Designing a minibinder against a Gemmatimonadota peptidylprolyl isomerase

The target is a peptidylprolyl isomerase from Gemmatimonadota, possibly a single domain of it.

Target sequence: MSAGPARRALFRLLGLLPVALAAAGCTRSNPQVELRTRFGVVRIELDSARAPRTVANFLRYVDEGRYAGAAFYRVHHGEAQLMQPTVGVVQGGLWRGDSTRLLPPVPFESTRQTGLRHVDGTVSMAHFADPSSARAEFFIVLGEQPHLDFHDSTPAGMGYAAFGRVVEGMEIVRAIEQAPVRGELLRVPIPFRAARVK

Starting minibinder: MFFFLFFNAESYANATKEEIKFFFDERKLTLKDTAKRYKGAEEDYKKYKKLMQEAYDSLDPDDPEDIAKFFEKIMKLLEIFYLLQLKKNQ

In silico complex, binder last:
Amino acid sequence: MSAGPARRALFRLLGLLPVALAAAGCTRSNPQVELRTRFGVVRIELDSARAPRTVANFLRYVDEGRYAGAAFYRVHHGEAQLMQPTVGVVQGGLWRGDSTRLLPPVPFESTRQTGLRHVDGTVSMAHFADPSSARAEFFIVLGEQPHLDFHDSTPAGMGYAAFGRVVEGMEIVRAIEQAPVRGELLRVPIPFRAARVK
Amino acid sequence: MFFFLFFNAESYANATKEEIKFFFDERKLTLKDTAKRYKGAEEDYKKYKKLMQEAYDSLDPDDPEDIAKFFEKIMKLLEIFYLLQLKKNQ
């Protein structure tokens, strides 16, 4: 560890550090997205390592500006909503938007294959009877809801594709869940703008 | 089944014409994309595309009861179509 070898090694390590940091950065940090509403910002972290296809689909909507005109528009409390007011979902997307902004459906990534679970603050994809029918619509989970997880290969048992979690602004999600509704639809949809955190 | 957990057609009975069109357009895309994933779906696809279009064409968008029936019909047609493909393809 003489001064000469250590200084050249340090300079070469610094010369390689940008490459190594770039590689480590590409594999290291989960993407984050801010959903900006009139009530404040909901920040979500997307699990690109566990749910890469679902995360990539969501980021295409964000990066390509396809969530223009998007809103939170639906709240579902489940059948026991009066007994468990902290259990439910808040759904957002392009329900009231332009269908020409829709991408092809995203291949289904079950919670069995990802290891993610539907707990308080989980972000997950809405879909129809076909689990591979998800496109733009997503929901945020309030309370632990294991029935949304995978439990068998029947249509009802496939569950939903969790792909992220709320890391900041969960109180805003709880406020949205309590906003006035007509049935399950918010009386006044809550528009959001989506952008990468950078 | 419904848009992610439980479908409630009564929640959508007062959907605007724009919301109804978005709903219908998205479900047409879903029918088409589901048909592409399953072998032997082409005949069922043509049948269910026609059934969905007939429901949309006969809808009175100013009648909440008719809107609720329309939403329920489309969701049911899409569910049945999917289940038929599963049965045929294991």

Nothing here was measured at the bench; all structures and binding outcomes are computational predictions.

1. Carrying Phe4Leu/Asn14Val/Glu79Tyr, the binder is predicted to bind far worse than the starting design. The binder's Phe4 originally lies against the target's Arg74 and Gln91, Asn14 brushes target Arg182, and Glu79, in helix 3, meets target Ala129. Leucine gives up an aromatic face and tyrosine adds bulk, but the variant cannot be docked reliably, so neither can be blamed.

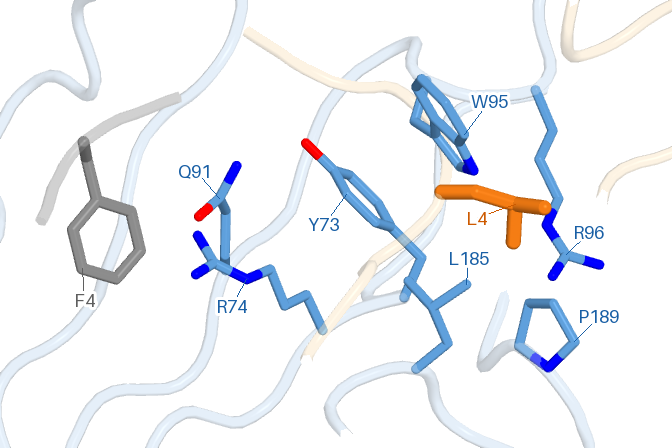
Phe4Leu overlaid on the earlier pose near target Arg74, Gln91 and Trp95, with the old side chain gray, the new one orange and target residues blue. Only one of the repeated predictions is pictured each time, with dashes for its possible hydrogen bonds; some don't hold up in repeat predictions, and the text doesn't count them.

2. In terms of binding, Leu29Met/Arg37Val/Tyr82Arg is predicted to be far inferior to the best design so far, and its placement is uncertain. In helix 1, the binder's Leu29 hydrogen-bonds through its backbone to target Arg135, and Arg37 pairs with target Asp130. In helix 3, Tyr82 covers target Ala129, Asp130, Pro131 and Pro155. Valine cannot make the salt bridge, and arginine may be a poor substitute for a ring against prolines.

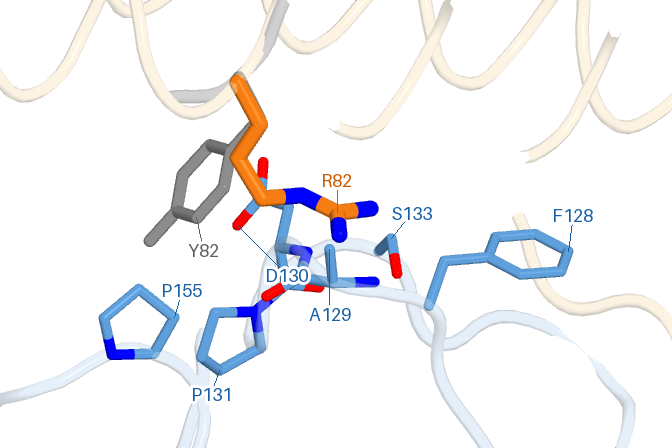
Tyr82Arg overlaid on the earlier pose, with target Ala129, Asp130, Pro131 and Pro155.

3. Were the binder to take on Tyr12Leu/Phe22Ile/Arg37Thr, the expected result would be a large loss of binding. No dependable complex emerges. The binder's Tyr12 normally contacts target Trp95 and Leu185, while Phe22 nestles against the target loop from Leu94 to Leu102. Both rings give way to smaller side chains just as the salt bridge to target Asp130 goes, and any of these losses could matter.

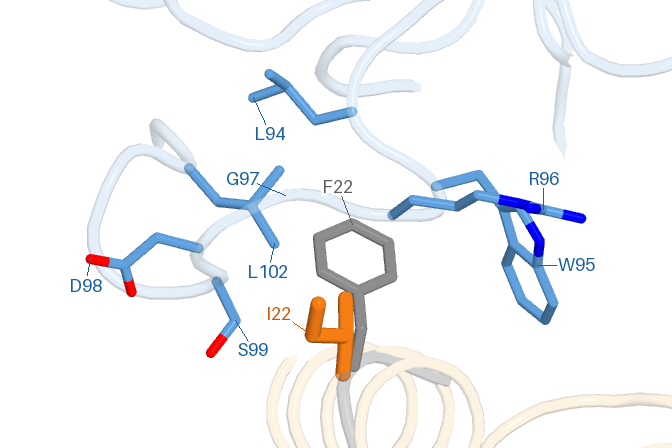
Phe22Ile overlaid on the earlier pose, beside target Leu94, Trp95, Gly97, Ser99 and Leu102.

4. Against the best design so far, Leu5Val/Arg37Phe/Leu78Ala likely loses on binding by a wide margin. The binder's Leu5 rests on target Tyr160 and its Leu78 on target Phe128. Shortening both plausibly thins the hydrophobic contact, and Phe37 has no charge to offer target Asp130. With no trustworthy pose, these remain inferences.

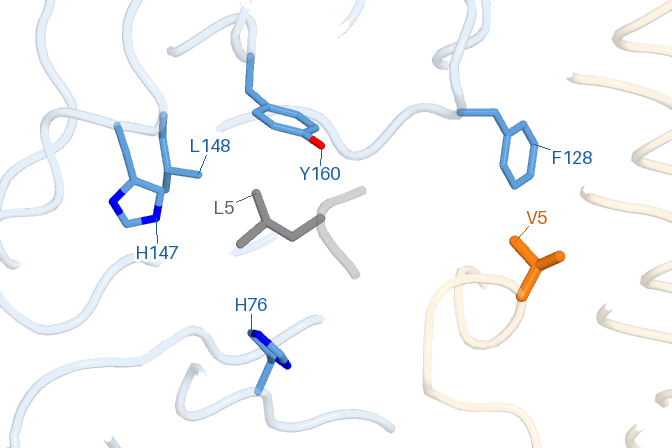
Leu5Val overlaid on the earlier pose, near target His76, Phe128 and Tyr160.

5. Against the target, the Phe4Leu/Glu19Asp/Arg37Lys variant performs far worse in the prediction than the best design so far. The mutations are conservative, yet the binder finds no convincing position. Its Glu19 had lain along target Trp95 and formed a salt bridge with target Arg96. Asp19 and Lys37 keep their charges but may lack the reach or geometry for the original pairings, and the Phe4 ring is again missing.

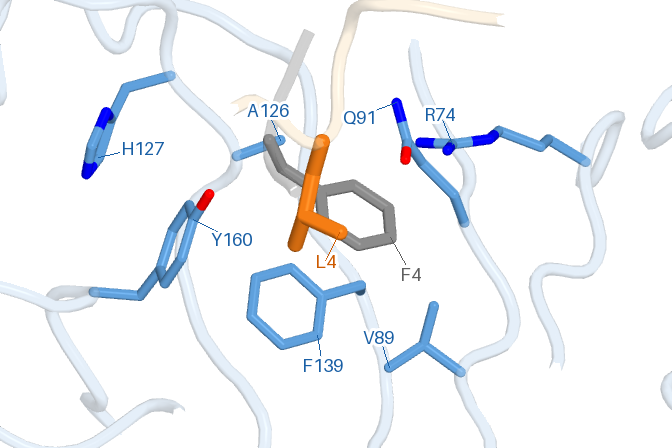
Phe4Leu, with target Arg74, Gln91, Phe139 and Tyr160.

6. With Phe2Asn/Phe4Gln/Glu19Arg, binding is probably far looser than for the best design so far. Two binder rings that lay against target Arg74 become polar amides, and position 19 turns positive opposite target Arg96. Lost packing and charge repulsion are both reasonable suspects, though the model is too uncertain to show either.

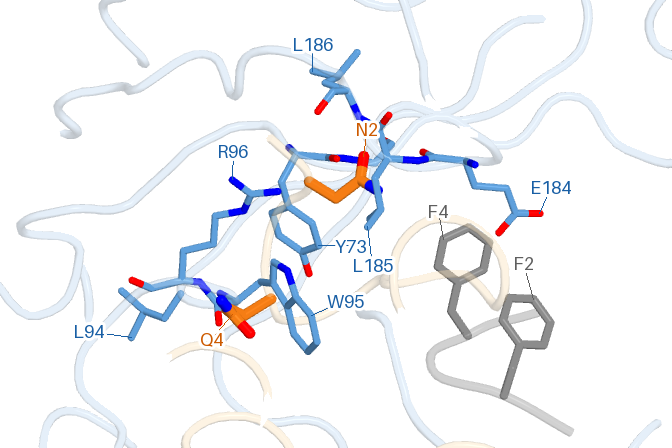
Phe4Gln and Phe2Asn overlaid on the earlier pose, near target Arg74, Trp95 and Leu185.

7. Carrying Asp33Ser, the binder is predicted to bind worse than the best design so far. Its Asp33 had touched target Pro105 and formed a salt bridge with target Arg135. The pose now shifts, putting Ser33 against target His147. The binder's Phe22 picks up target Ala129 and Pro155, while Ser11 and Tyr12 lose their hold on target Glu184, Trp95 and Leu185. One mutation does all this, which suggests that the salt bridge helps keep helix 1 in register.

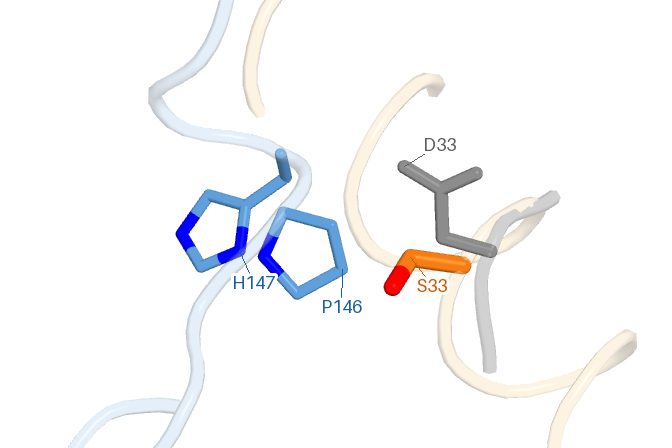
Asp33Ser, with the old binder overlaid on the new pose, beside target Pro146 and His147.

8. For binding, Glu19Asp/Asp25Asn/Asp33Arg presumably leaves the binder far inferior to the best design so far. The binder's three original acids engage target Arg96, Ser99 and Arg135, respectively. One is shortened, one neutralized and one reversed in charge. Arg33 facing target Arg135 would fit the lesson of step 7, but no reliable pose is available to check it.

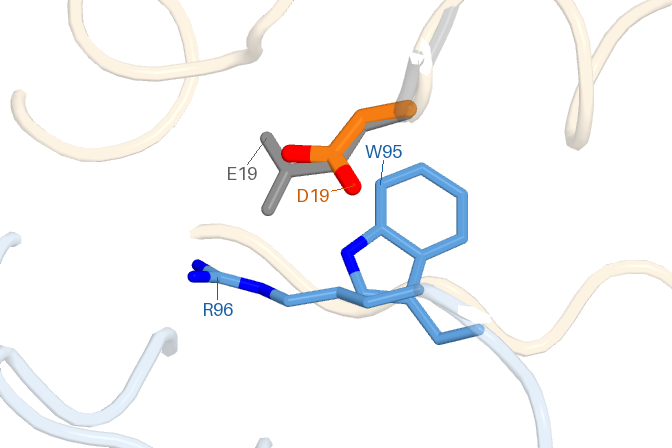
Glu19Asp overlaid on the earlier pose, with target Trp95 and Arg96.

9. Adopting Phe6Lys/Phe71Lys/Tyr82Val would bring a large predicted loss of binding, again without a well-defined complex. The binder's Phe6 lay against target His76, Phe71 against target Trp95, and Tyr82 over target Pro131 and Pro155. Two lysines and a small valine probably cannot replace three broad aromatic surfaces. The starting design is still the best design so far.

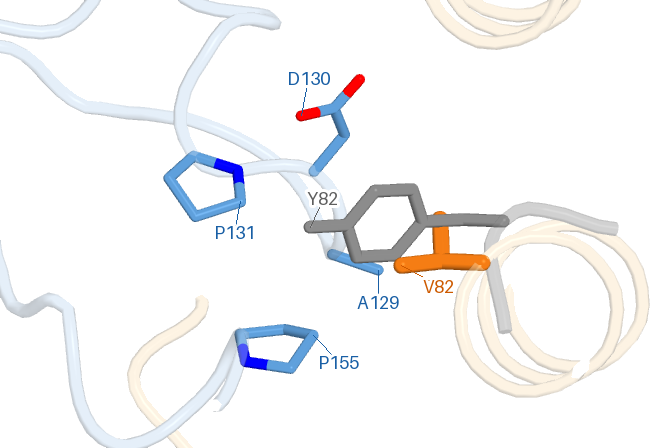
Tyr82Val, with target Ala129, Asp130, Pro131 and Pro155.

10. Against the best design so far, Arg27Trp likely wins on binding, and it is carried forward. Both side chains reach from helix 1 to target Phe128, and an uncharged indole may suit that ring better than arginine does. The binder's N-terminal loop also adjusts: the backbone hydrogen bond to target Arg74 passes from Phe6 to Leu5, Ser11 now bonds backbone to backbone with target Glu184, and Tyr12 leaves target Trp95. Part of the gain could therefore be indirect.

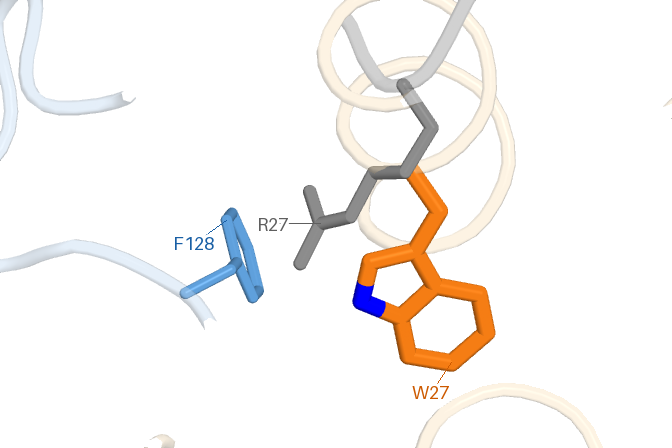
Arg27Trp beside target Phe128.

11. The Asn14Tyr/Ala15Val/Glu26Tyr variant performs better in the prediction than the best design so far, and all three mutations are kept. The binder's Glu26, originally paired with target Arg135, sits close to the like charge of target Glu137 in the Trp27 design. Tyr26 removes that opposition and lies among target Leu102, Phe128, Arg135 and Glu137. Tyr14 keeps contact with target Arg182, though the backbone hydrogen bond there goes, and Val15 reaches target Trp95. The pose shifts, restoring the salt bridge between binder Glu19 and target Arg96. Tyr26 is an attractive explanation, but it is not tested alone.

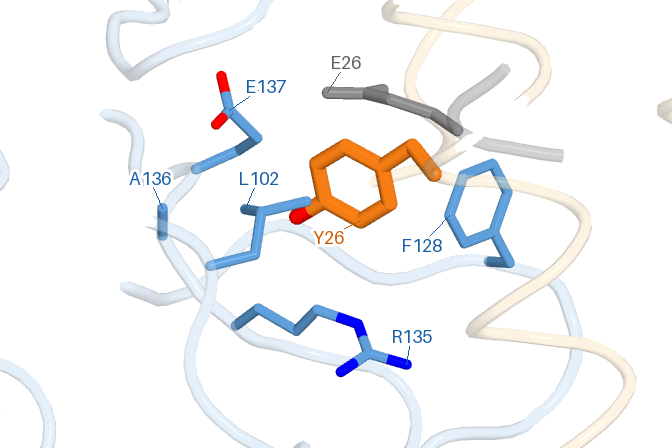
Glu26Tyr among target Leu102, Phe128, Arg135 and Glu137.

12. With Phe4Trp/Tyr26Arg/Leu86Ala, binding is probably far looser than for the best design so far. Some new contacts look appealing: binder Trp4 reaches target His127 and Phe128, where Phe4 had no lasting partner, and Arg26 forms a salt bridge with target Glu137. However, position 26 loses target Phe128 and Arg135, the binder's Leu29 loses its hydrogen bond to that arginine, and Ala86 falls short of target Pro155. The new interactions apparently do not repay these losses.

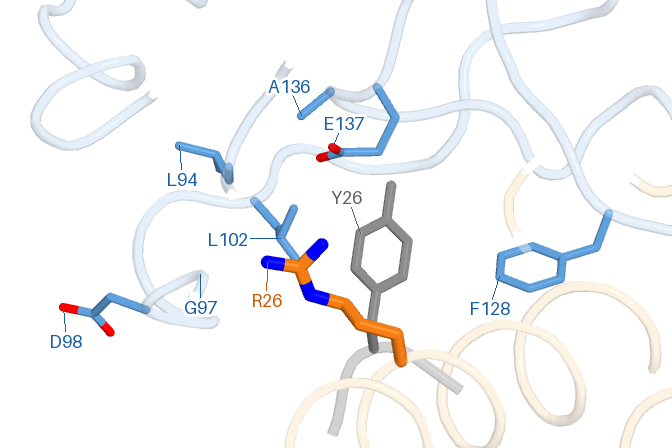
Tyr26Arg, with target Leu102, Phe128 and Glu137.

13. Carrying Phe2Tyr/Phe22Leu/Phe23Val, the binder is expected to bind worse than the best design so far. Its position 2 trades target Phe128 for Ala129 and a backbone hydrogen bond to target Tyr160, while position 23 exchanges a glancing contact with target Phe128 for one with Trp95. The clearest loss is at binder position 22. Phenylalanine spanned target Leu94, Trp95 and Gly97 through Ser99, whereas leucine only skims Arg96 and Gly97. As in step 3, that loop may need a broad ring.

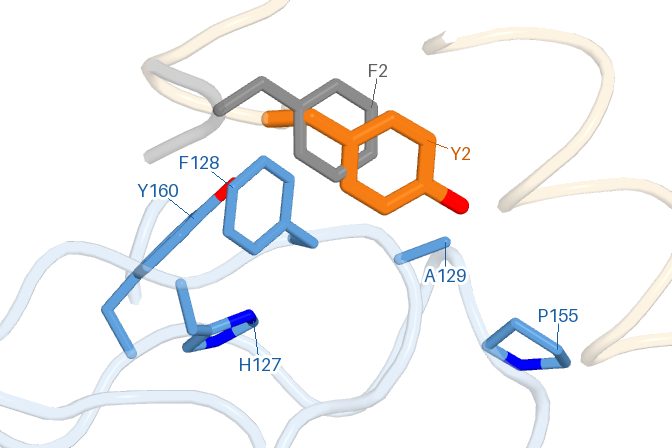
Phe2Tyr, with target Phe128, Ala129 and Tyr160.

14. In terms of binding, Glu19Lys presumably makes the binder inferior to the best design so far. Lys19 lies against target Trp95 and hydrogen-bonds to its backbone, but the salt bridge with target Arg96 is gone, and the binder's Phe22 loses contact with Trp95. This single mutation argues for an acid here, and the aspartate variants hint, less cleanly, that glutamate's length also counts.

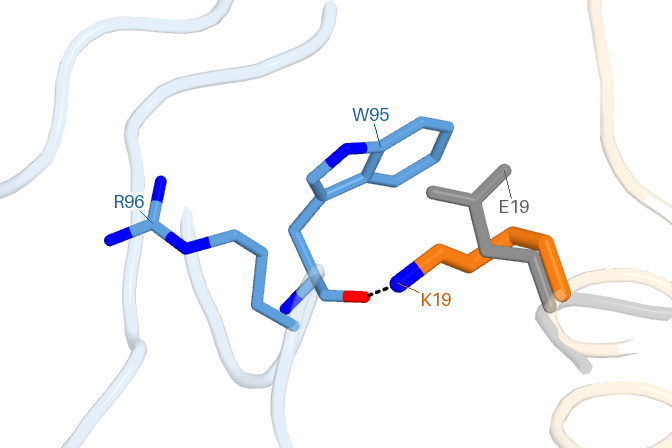
Glu19Lys beside target Trp95 and Arg96.

15. Were the binder to take on Val15Ala/Trp27Ser/Met52Ile, the predicted result would be improved binding, so this becomes the best design so far. The mutated side chains do not explain it. The binder's restored Ala15 gives up target Trp95 and just grazes Leu185, Ser27 hardly reaches target Phe128, and position 52, in helix 2, stays off the interface. The gains lie elsewhere: binder Ser11 regains its backbone bond with target Glu184, Tyr12 hydrogen-bonds to target Arg74, and Phe22 reaches target Leu102. Smaller side chains may let their neighbors settle. Trp27, helpful in step 10, is dispensable in this setting.

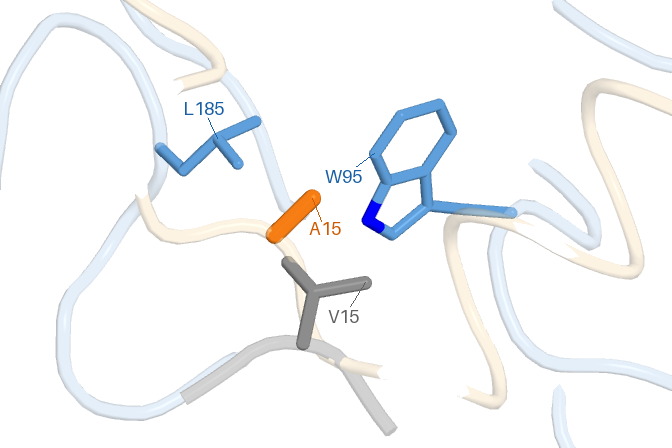
Val15Ala, with target Trp95 and Leu185.

16. Against the best design so far, Phe4Leu/Glu19Phe/Thr30Ile likely loses heavily on binding. The binder adopts a different pose. Its Phe19 lands on target Met83, Ala175 and Gln178, and Ile30 leaves target Phe128 for Pro180, Arg187 and Val188. Position 4, previously a marginal contact, makes none. Glu19 had both a hydrogen bond to target Trp95 and the salt bridge to Arg96, so removing it may release the binder from its site.

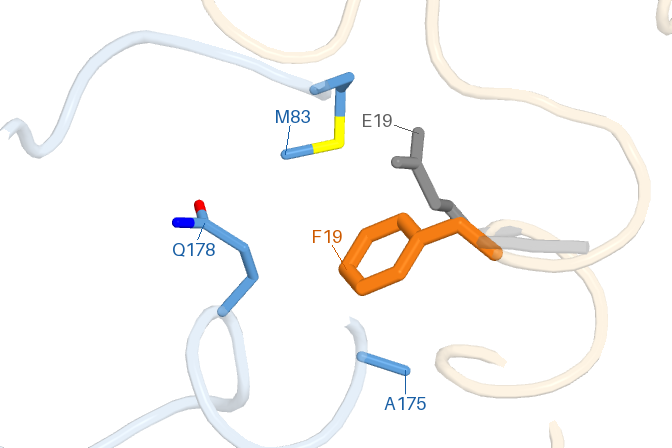
Glu19Phe, with the old binder overlaid on the new pose, near target Met83, Ala175 and Gln178.

17. The Tyr14Asn/Ala15Pro/Thr34Ile variant performs worse in the prediction than the best design so far. The binder's Asn14 lets go of target Arg182, and Pro15 only brushes target Trp95. Ile34 still touches target Asp130 but has no hydroxyl to bond with it. Binder Ala13 takes up some contact with Arg182, yet Ser11 and Tyr12 lose their hydrogen bonds to target Glu184 and Arg74, perhaps because proline constrains their loop.

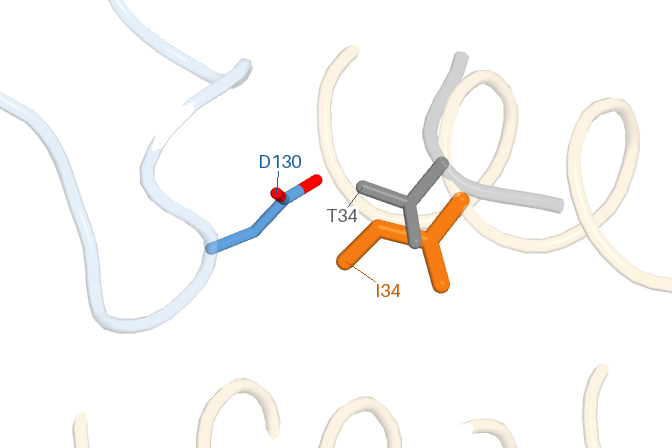
Thr34Ile beside target Asp130.

18. With Leu5Ser/Ser11Asp/Glu79Met, binding is probably indistinguishable from that of the best design so far, and the mutations are not kept. The binder's Ser5 loses only a faint contact with target Tyr160, and Met79 meets target Ala129 as glutamate did. Asp11 adds contact with target Leu185 and bonds to the backbone of target Glu184, but brings its charge near that acid. Binder Tyr12 also loses its bond to target Arg74. Gains and losses may simply cancel.

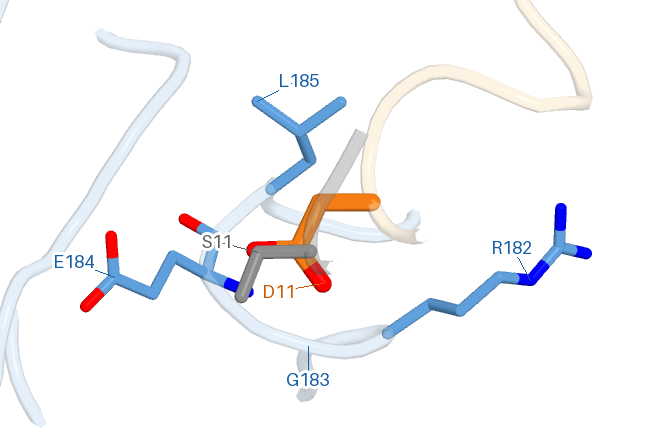
Ser11Asp, with target Arg182, Gly183, Glu184 and Leu185.

The best design overall comes from step 15 and differs from the start by Asn14Tyr/Glu26Tyr/Trp27-position serine (Arg27Ser)/Met52Ile. It is predicted to bind far better than the starting design, and its interface is modelled with confidence.

Final sequence: MFFFLFFNAESYAYATKEEIKFFFDYSKLTLKDTAKRYKGAEEDYKKYKKLIQEAYDSLDPDDPEDIAKFFEKIMKLLEIFYLLQLKKNQ

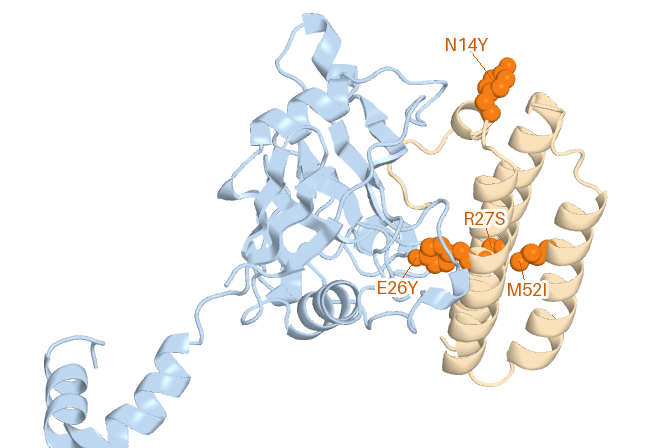
The final complex, with the target pale blue, the binder pale orange and the side chains that differ from the start as orange spheres.

The predictions favor a binder that combines broad aromatic contacts with well-placed charges. The cleanest evidence, from single mutations, supports Glu19 opposite target Arg96 and Asp33 opposite target Arg135. Combined mutations suggest keeping Phe22 against the target's Leu94 to Leu102 loop, and Tyr26 in the mixed hydrophobic and charged patch around target Phe128 and Glu137. They also support the binder's Thr34 and Arg37 as hydrogen-bonding and positive partners for target Asp130.

In the modelled helix 3, hydrophobic side chains complete the interface: Phe71 on target Trp95, Met75 and Leu78 on target Phe128, and Tyr82, Leu83 and Leu86 around target Pro155. The binder's N-terminal loop appears to benefit from Ser11 bonding to target Glu184, Tyr12 reaching target Arg74, and Tyr14 lying against target Arg182. Position 27 can be small in the final design, and position 79 seems to tolerate methionine.

The predictions argue against removing or reversing the acids at binder positions 19 and 33 and, less directly, against shrinking the rings at 22 and 82, putting a charge at 26, or placing proline at 15. A new salt bridge or hydrogen bond is not enough by itself if established contacts are lost in making it.